Client: The target is a putative acyltransferase from the Terrabacteria group, and the site spans parts of two helices with nearby strands and loops. The binder is a 68-residue minibinder.

Target sequence: MMIRPARVEDIPKMCNLMFQLTQHEISHRDMENRLNFVNESPFDFLYVCEEKSNIVGVLGFRIRENIEEVSKYGEISVIVVDLENRGKGIGRYLMNYAEQLAKEHGCVGTWLVSGFGREEEAHKFYKQLGYEITGYRFVKRN

Starting binder: MTDAERREELLRLLDRMEAVVRAAGAAGPDMERFAEFIRDPADSPRLMEERLRKFGNRFPESKPLLLQ

In silico complex, binder last:
Amino acid sequence: MMIRPARVEDIPKMCNLMFQLTQHEISHRDMENRLNFVNESPFDFLYVCEEKSNIVGVLGFRIRENIEEVSKYGEISVIVVDLENRGKGIGRYLMNYAEQLAKEHGCVGTWLVSGFGREEEAHKFYKQLGYEITGYRFVKRN
Amino acid sequence: MTDAERREELLRLLDRMEAVVRAAGAAGPDMERFAEFIRDPADSPRLMEERLRKFGNRFPESKPLLLQ
Repeated sequence: MMIRPARVEDIPKMCNLMFQLTQHEISHRDMENRLNFVNESPFDFLYVCEEKSNIVGVLGFRIRENIEEVSKYGEISVIVVDLENRGKGIGRYLMNYAEQLAKEHGCVGTWLVSGFGREEEAHKFYKQLGYEITGYRFVKRN
Repeated sequence: MTDAERREELLRLLDRMEAVVRAAGAAGPDMERFAEFIRDPADSPRLMEERLRKFGNRFPESKPLLLQ
């Protein structure tokens, strides 16, 4: 089991995993545009978890500079484990990788936003990894 | 090869990539900032390699140097 930067060949499976995560389709072309954006950015990263040549997870990571103090956080912008591969510790493996990335980049910590809908399971998972709830995300659509 | 030796090799590669971009007239503040992030002494050689590939994608004049 190995985590590596996403590649063009991963696009079909990444699209499938994004659909599992969001319940919204993203085209291969749109995923390729996102991969190109990531591949040109020093602050945005996209990884896949590979097991026996199968893509079983996706991790998006961002470096977020704070304005209010001289520090930065690692943001886990996307985390998804393939539905048929859940319960194998892949989620913990991806979280560990992101936390190591944050440390290697000099970040003071790692944060993420967990949506409603699976609150009890997600809370338990992240709390067992040492995460705390520290605030609310407010969204206004256009 | 040690991490320190690999890091120095990657820094020399970055120097060459920047020189190619400047010679092509494509250098600017964005390139200088990008190179500064790659030179961060806290980054491992593996992270430097990842950022160098991104640099080559962003400043394509330098990308052939990554294939050597």

Consultant: One side of the target's site runs from V38 to Y47, and the other includes K72 and the helix end from L101 to G106. All structures and binding effects here are computed, not measured.

Client: What do F34T in the binder's second helix and R51L in its third do?

Consultant: Predicted binding is weaker. Neither this design nor the start has a reliable placement on the target, so contacts cannot explain the difference. The start remains the baseline, the best design so far.

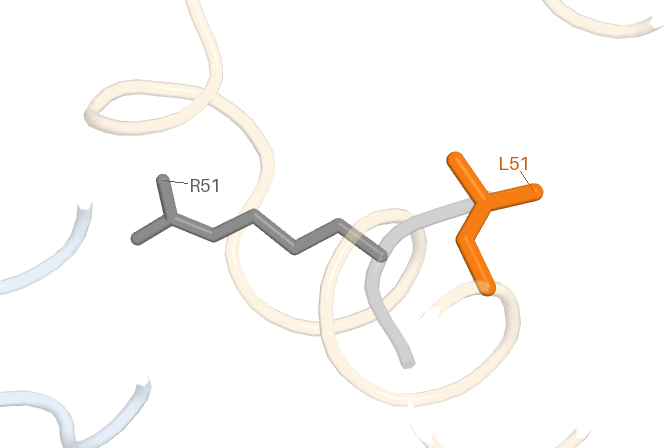
R51L, with the old binder overlaid on the new pose: old side chain gray, new orange, and target residues blue, though none is close enough to appear here. Here and below, any dashes link polar atoms that lie close in one sampled model; the description keeps to bonds found in a majority of the models.

Client: And R51L paired with D43V, in the loop between those helices?

Consultant: Predicted affinity rises sharply, and both mutations enter the baseline. The binder now has a defined position, with L51 against the target's F45 and a backbone-to-backbone hydrogen bond from V43 to the target's E104. Leucine plausibly suits that aromatic surface, while valine removes a negative charge near a glutamate, but neither mutation is tested alone.

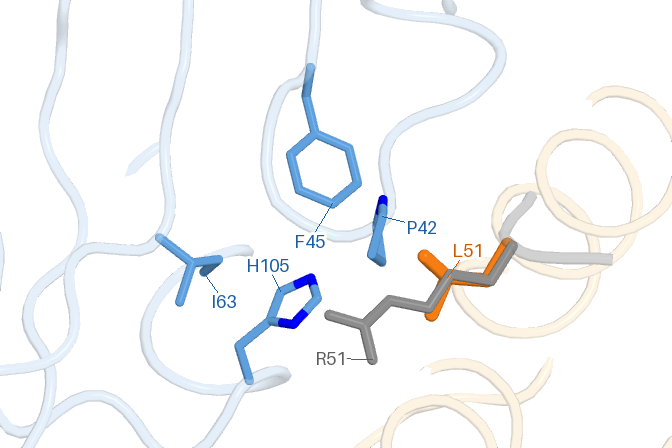
R51L among target residues P42, F45, I63 and H105.

Client: What about L47A in the third helix?

Consultant: This design is more likely to bind, by the model, and becomes the baseline. Alanine touches the target's E104 and H105, as leucine does. The binder's V43 and L51 now reach H105 too, although its S44 loses a hydrogen bond to E104. The smaller side chain probably lets its neighbours settle closer.

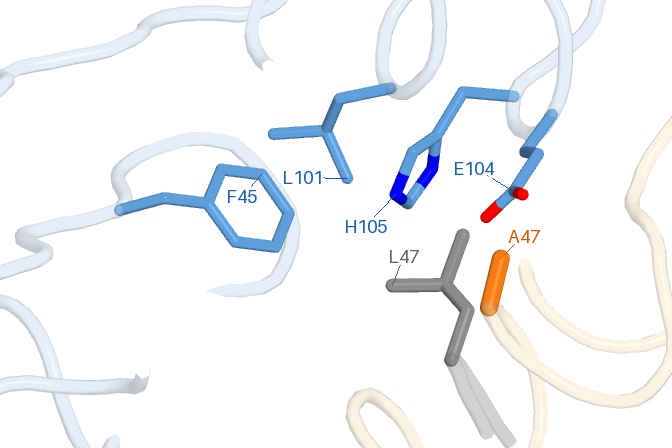
L47A beside target residues F45, L101, E104 and H105.

Client: How does A47H fare at that same position?

Consultant: Predicted binding is much weaker, so A47 stays. Histidine adds contact with the target's L101 and a hydrogen bond to its E104, which also gains bonds from the binder's V43 and S44. Those gains do not explain the drop, though the ring may be costly to fit into a tight space.

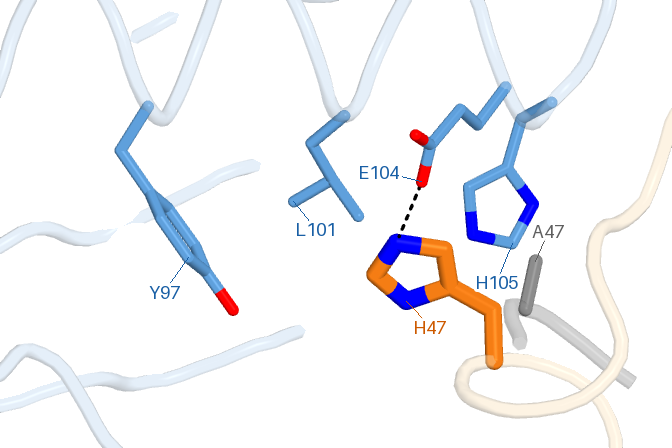
A47H with target residues Y97, L101, E104 and H105.

Client: Suppose the loop takes S44N and the third helix R58P?

Consultant: Predicted affinity falls steeply. In the baseline, S44 shares a backbone hydrogen bond with the target's E104, and R58 rests against its E40. This design has no dependable pose. Proline may disrupt the helix, but its effect cannot be separated from that of S44N.

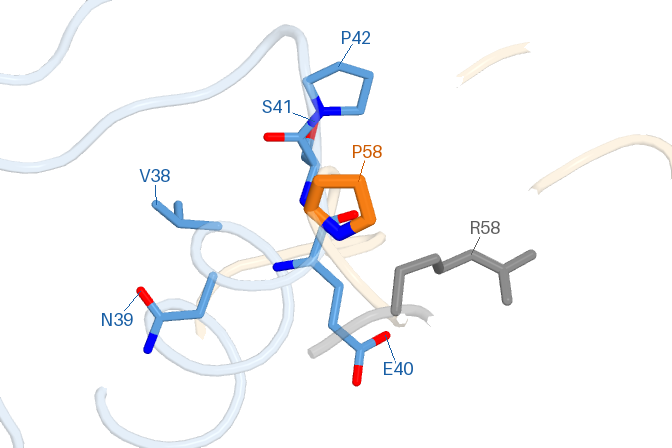
R58P overlaid on the earlier pose, near target residues V38 to P42.

Client: What comes of F37W in the second helix, A42E in the loop and R58Y?

Consultant: The design is less likely to bind, by the model. At binder position 37, tryptophan keeps the target's F43 but trades P42 and E65 for I63 and K72. E42 gains a backbone bond to the target's G106, and Y58 preserves contact with E40. Losing P42 might matter, but any of the mutations could be responsible.

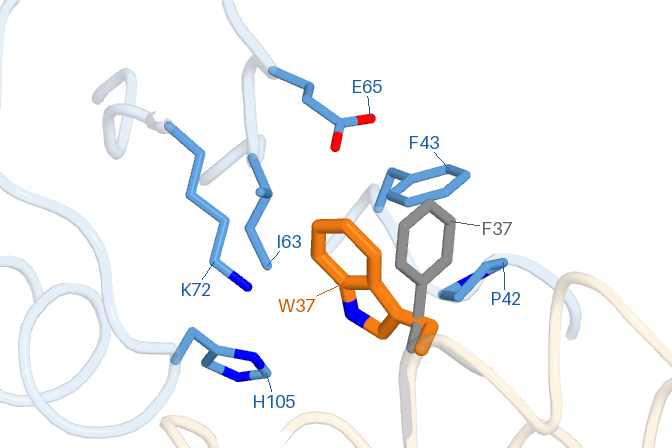
F37W amid target residues P42, F43, I63, E65 and K72.

Client: How about F34W, F37S and V43N together?

Consultant: Predicted binding weakens greatly. W34 extends from the target's P42 to E40 and S41, while S37 keeps P42 and F43 but loses E65. N43 only grazes the target's H105, where valine makes firm contact, and the binder's N57 loses its bond to N39. Replacing two hydrophobic side chains with polar ones may outweigh the extra reach of tryptophan.

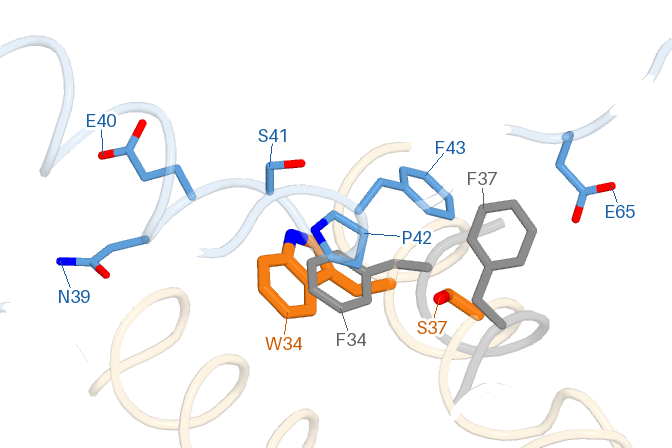
F34W and F37S facing target residues N39 to F43 and E65.

Client: What happens with K54L and N57H, both in the third helix?

Consultant: The design is far less likely to bind, by the model, and cannot be placed reliably. The baseline's K54 donates hydrogen bonds to the target's backbone at V38, S41 and D44, while N57 bonds to the backbone of N39. Lysine's charged tip suits such a cluster of carbonyl oxygens, and leucine's side chain offers them nothing. That is a likely cause, though N57H may contribute.

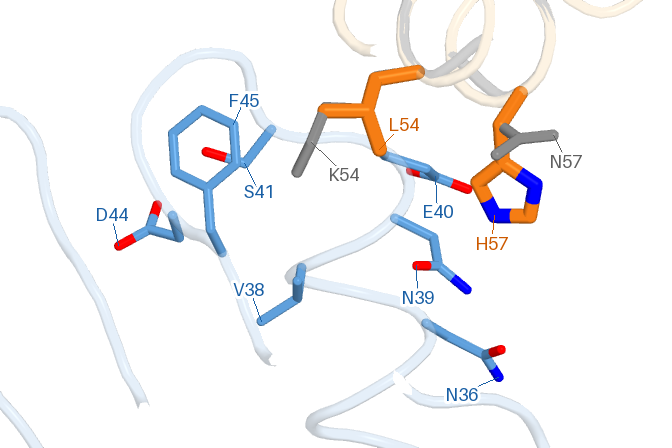
K54L and N57H overlaid on the earlier pose, with target residues V38, N39, S41 and D44.

Client: And D40Q alone, in the binder's loop?

Consultant: Predicted affinity is essentially unchanged, and the baseline keeps D40. A salt bridge with the target's K72 becomes a hydrogen bond, and the binder's V43 loses contact with H105. The charge pair seems dispensable, perhaps because water competes for it.

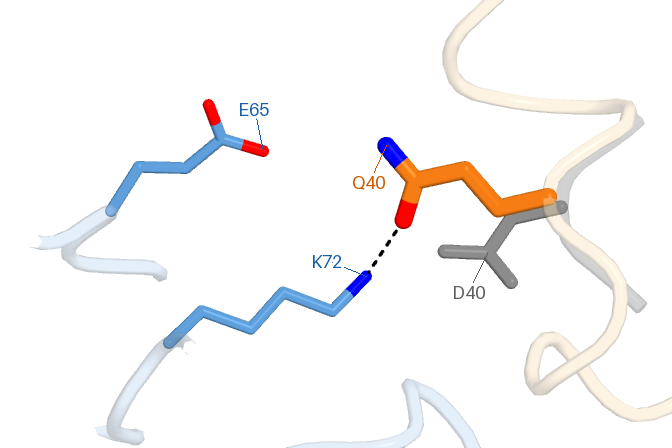
D40Q near target residues E65 and K72.

Client: What if K54L comes with F34V and A42G?

Consultant: Predicted affinity falls a long way, and no trustworthy pose emerges. Leucine again cannot make lysine's bonds to the target's backbone. The design also removes the ring that lies on the target's P42 and puts a flexible glycine in the loop, so the blame may be shared.

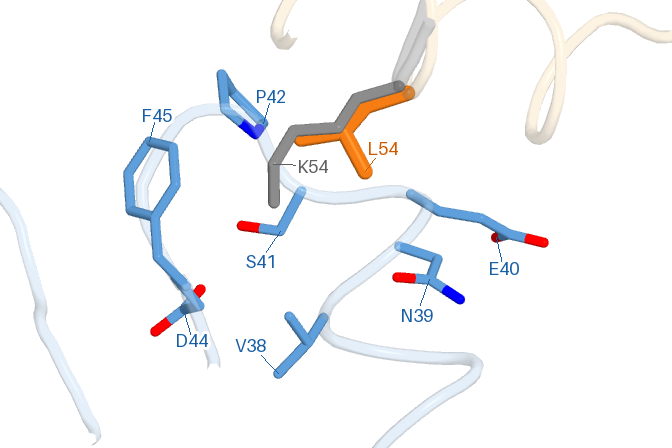
K54L overlaid on the earlier pose, beside target residues V38, S41, D44 and F45.

Client: Where do R46N and R58I, along the third helix, lead?

Consultant: To much weaker predicted binding. Binder position 46 only brushes the target's E104 either way, and I58 keeps E40 while adding P42. However, the binder's F37 and L51 both lose P42, and its E50 no longer lies against the target's Y47. The interface appears to shift at the expense of existing packing.

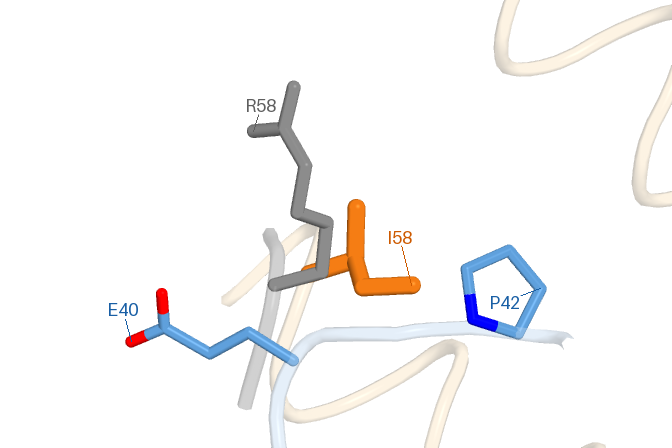
R58I next to target residues E40 and P42.

Client: What about S44T and A47V, plus L65A in the fourth helix?

Consultant: The design is about as likely to bind, by the model, so the baseline stands. T44 keeps the backbone bond to the target's E104 and adds another hydrogen bond to it. V47 still meets E104 and H105, though the binder's L51 loses H105. Position 65 makes no lasting contact in either form. Valine seems tolerable at 47, at least in this company.

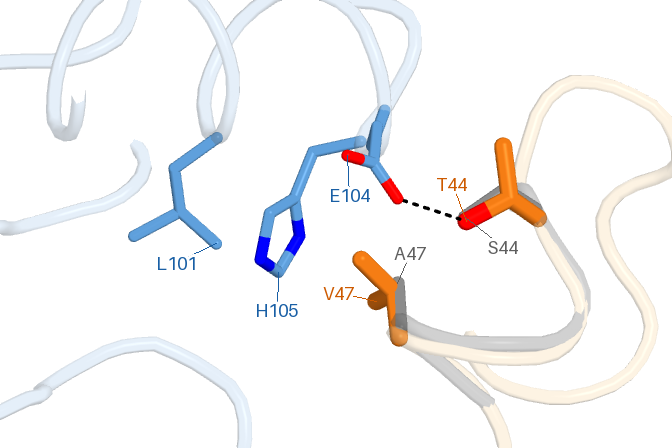
A47V and S44T with target residues L101, E104 and H105.

Client: How does the third helix take R46Y, E50Y and K54V?

Consultant: Predicted binding is far weaker, with no settled placement. The baseline's E50 lies against the target's F45 and Y47 and hydrogen-bonds to Y47, an arrangement tyrosine may not fit. Valine also cannot replace the bonds made by K54. Losing that lysine again accompanies a large drop, although never as a lone mutation.

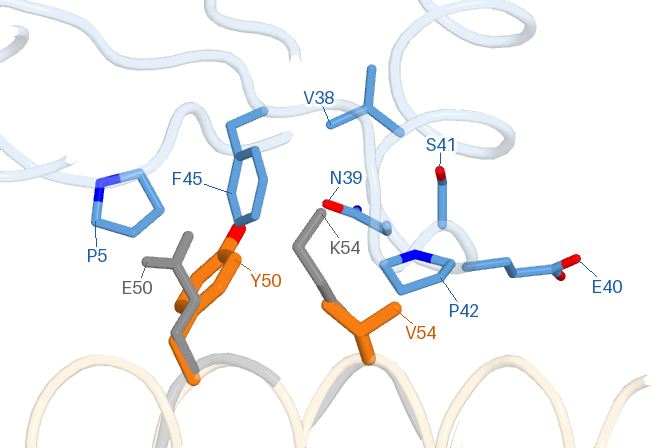
K54V and E50Y overlaid on the earlier pose, near target residues P5, V38, S41 and F45.

Client: What does A42Y do by itself in the loop?

Consultant: Predicted affinity holds about level, and A42 stays. Like alanine, tyrosine only skims the target from K103 to G106. There appears to be room for a ring, but little for it to grip.

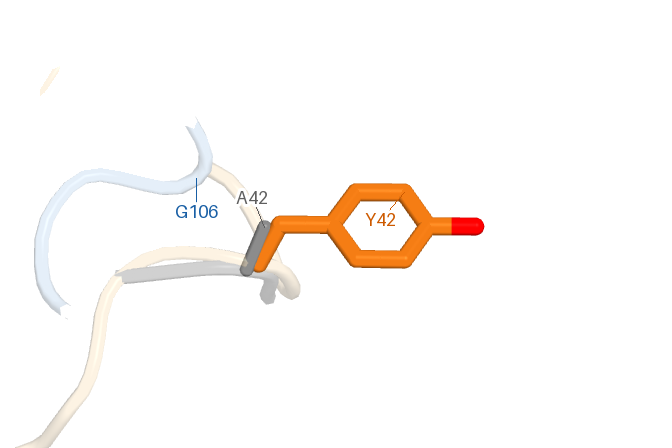
A42Y beside target residue G106.

Client: And the combination of F34Y, F37I and A42V?

Consultant: Predicted binding is stronger, and all three join the baseline. Y34 keeps the target's P42 and adds packing and a hydrogen bond to the backbone at E40. I37 holds P42 and F43 while giving up E65, and V42 now sits against G106. The binder's D40 loses its salt bridge and V43 its contact with H105. A closer fit may compensate, but this design alone cannot assign the credit.

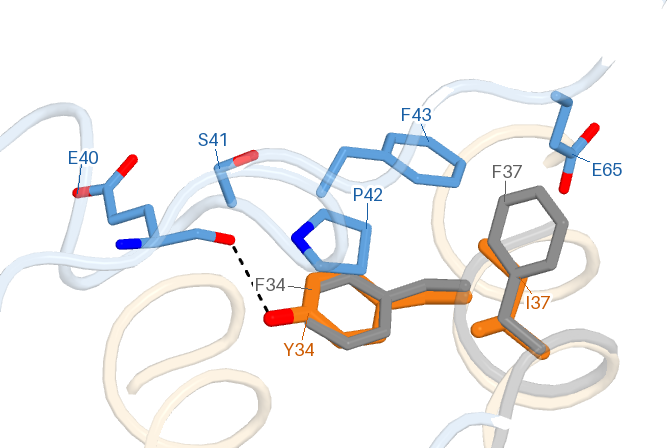
F37I and F34Y facing target residues E40, P42, F43 and E65.

Client: What happens if A47L restores the original leucine?

Consultant: Predicted affinity falls heavily, so alanine remains. L47 touches the target's H105 but no longer E104, and the binder's L51 loses H105. This mirrors L47A and supports the idea that bulk here holds the helix away from the target.

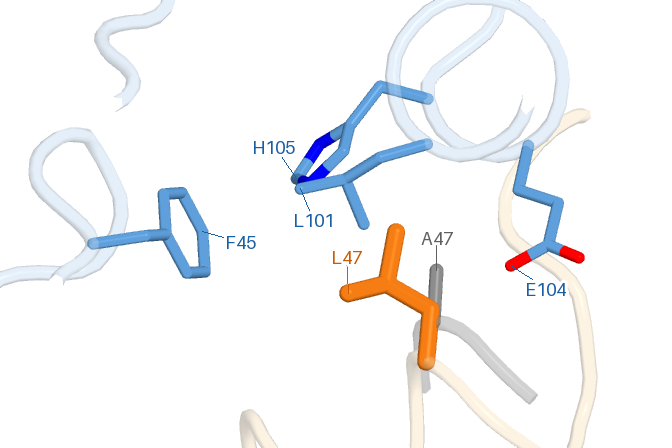
A47L among target residues F45, L101, E104 and H105.

Client: And Y34F, which removes just the hydroxyl?

Consultant: Predicted binding is much the same, and the baseline retains Y34. Phenylalanine loses the bond and packing with the target's E40 but still covers P42. The hydroxyl therefore seems to add little, which points to F37I, A42V or both for the earlier gain.

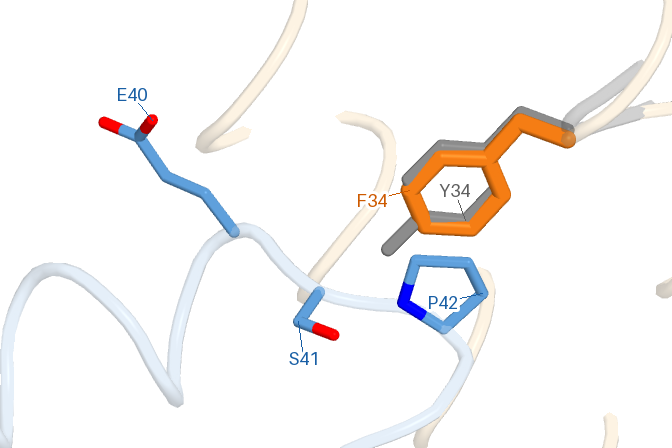
Y34F near target residues E40, S41 and P42.

Client: What is the effect of V43L, E50I and N57H?

Consultant: The design is less likely to bind, by the model. L43 gains contact with the target's H105, but I50 keeps only F45, losing the packing and bond with Y47. H57 leans on the target's N39 and E40 without asparagine's bond to the backbone. The added packing probably fails to repay those lost hydrogen bonds.

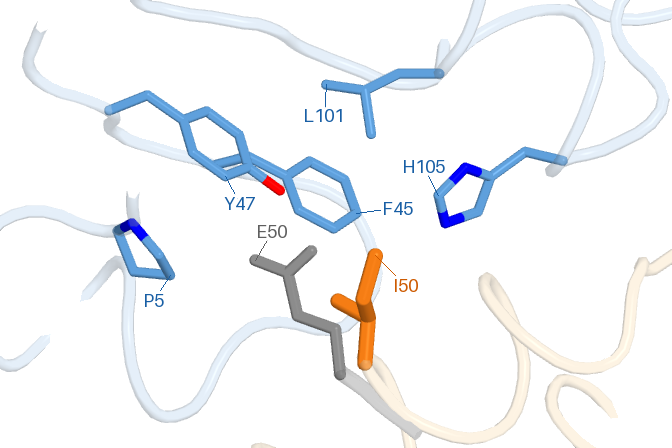
E50I with target residues P5, F45, Y47, L101 and H105.

Client: Which design is best overall?

Consultant: The baseline carrying F34Y, F37I, A42V, D43V, L47A and R51L. Its predicted binding is far stronger than the start's, and its interface is modelled with confidence.

Its sequence: MTDAERREELLRLLDRMEAVVRAAGAAGPDMERYAEIIRDPVVSPRAMEELLRKFGNRFPESKPLLLQ

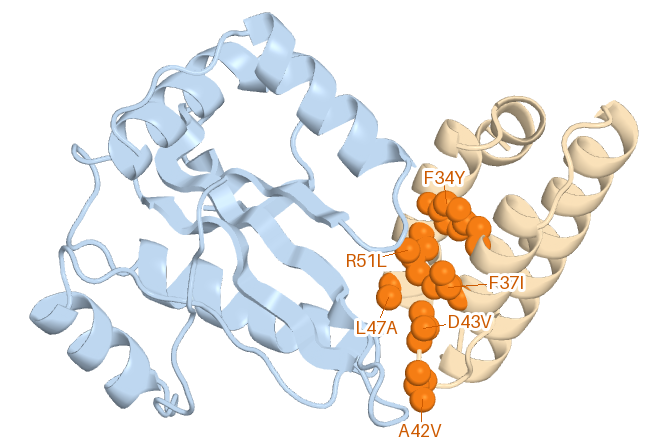
The final complex, with the target pale blue, the binder pale orange and side chains that differ from the start as orange spheres.

Client: So what does this target want from a binder?

Consultant: The predictions favor an interface built around the binder's third helix. It offers a small side chain at 47 against the target's E104 and H105, and leucine at 51 against P42, F45 and H105. Polar partners flank that leucine: E50 for the target's Y47, and K54 and N57 for its backbone between V38 and D44.

On the binder's second helix, they favor a phenylalanine or tyrosine ring at 34 and a hydrophobic residue such as isoleucine at 37, covering the target's P42 and F43. The preferred loop has valines at 42 and 43, with S44 bonding through its backbone to the target's E104.

The clearest thing to avoid is leucine or histidine at binder position 47. Combined mutations also argue, less directly, against replacing K54, giving up the hydrogen bonds at 50 and 57, or changing R58, especially to proline.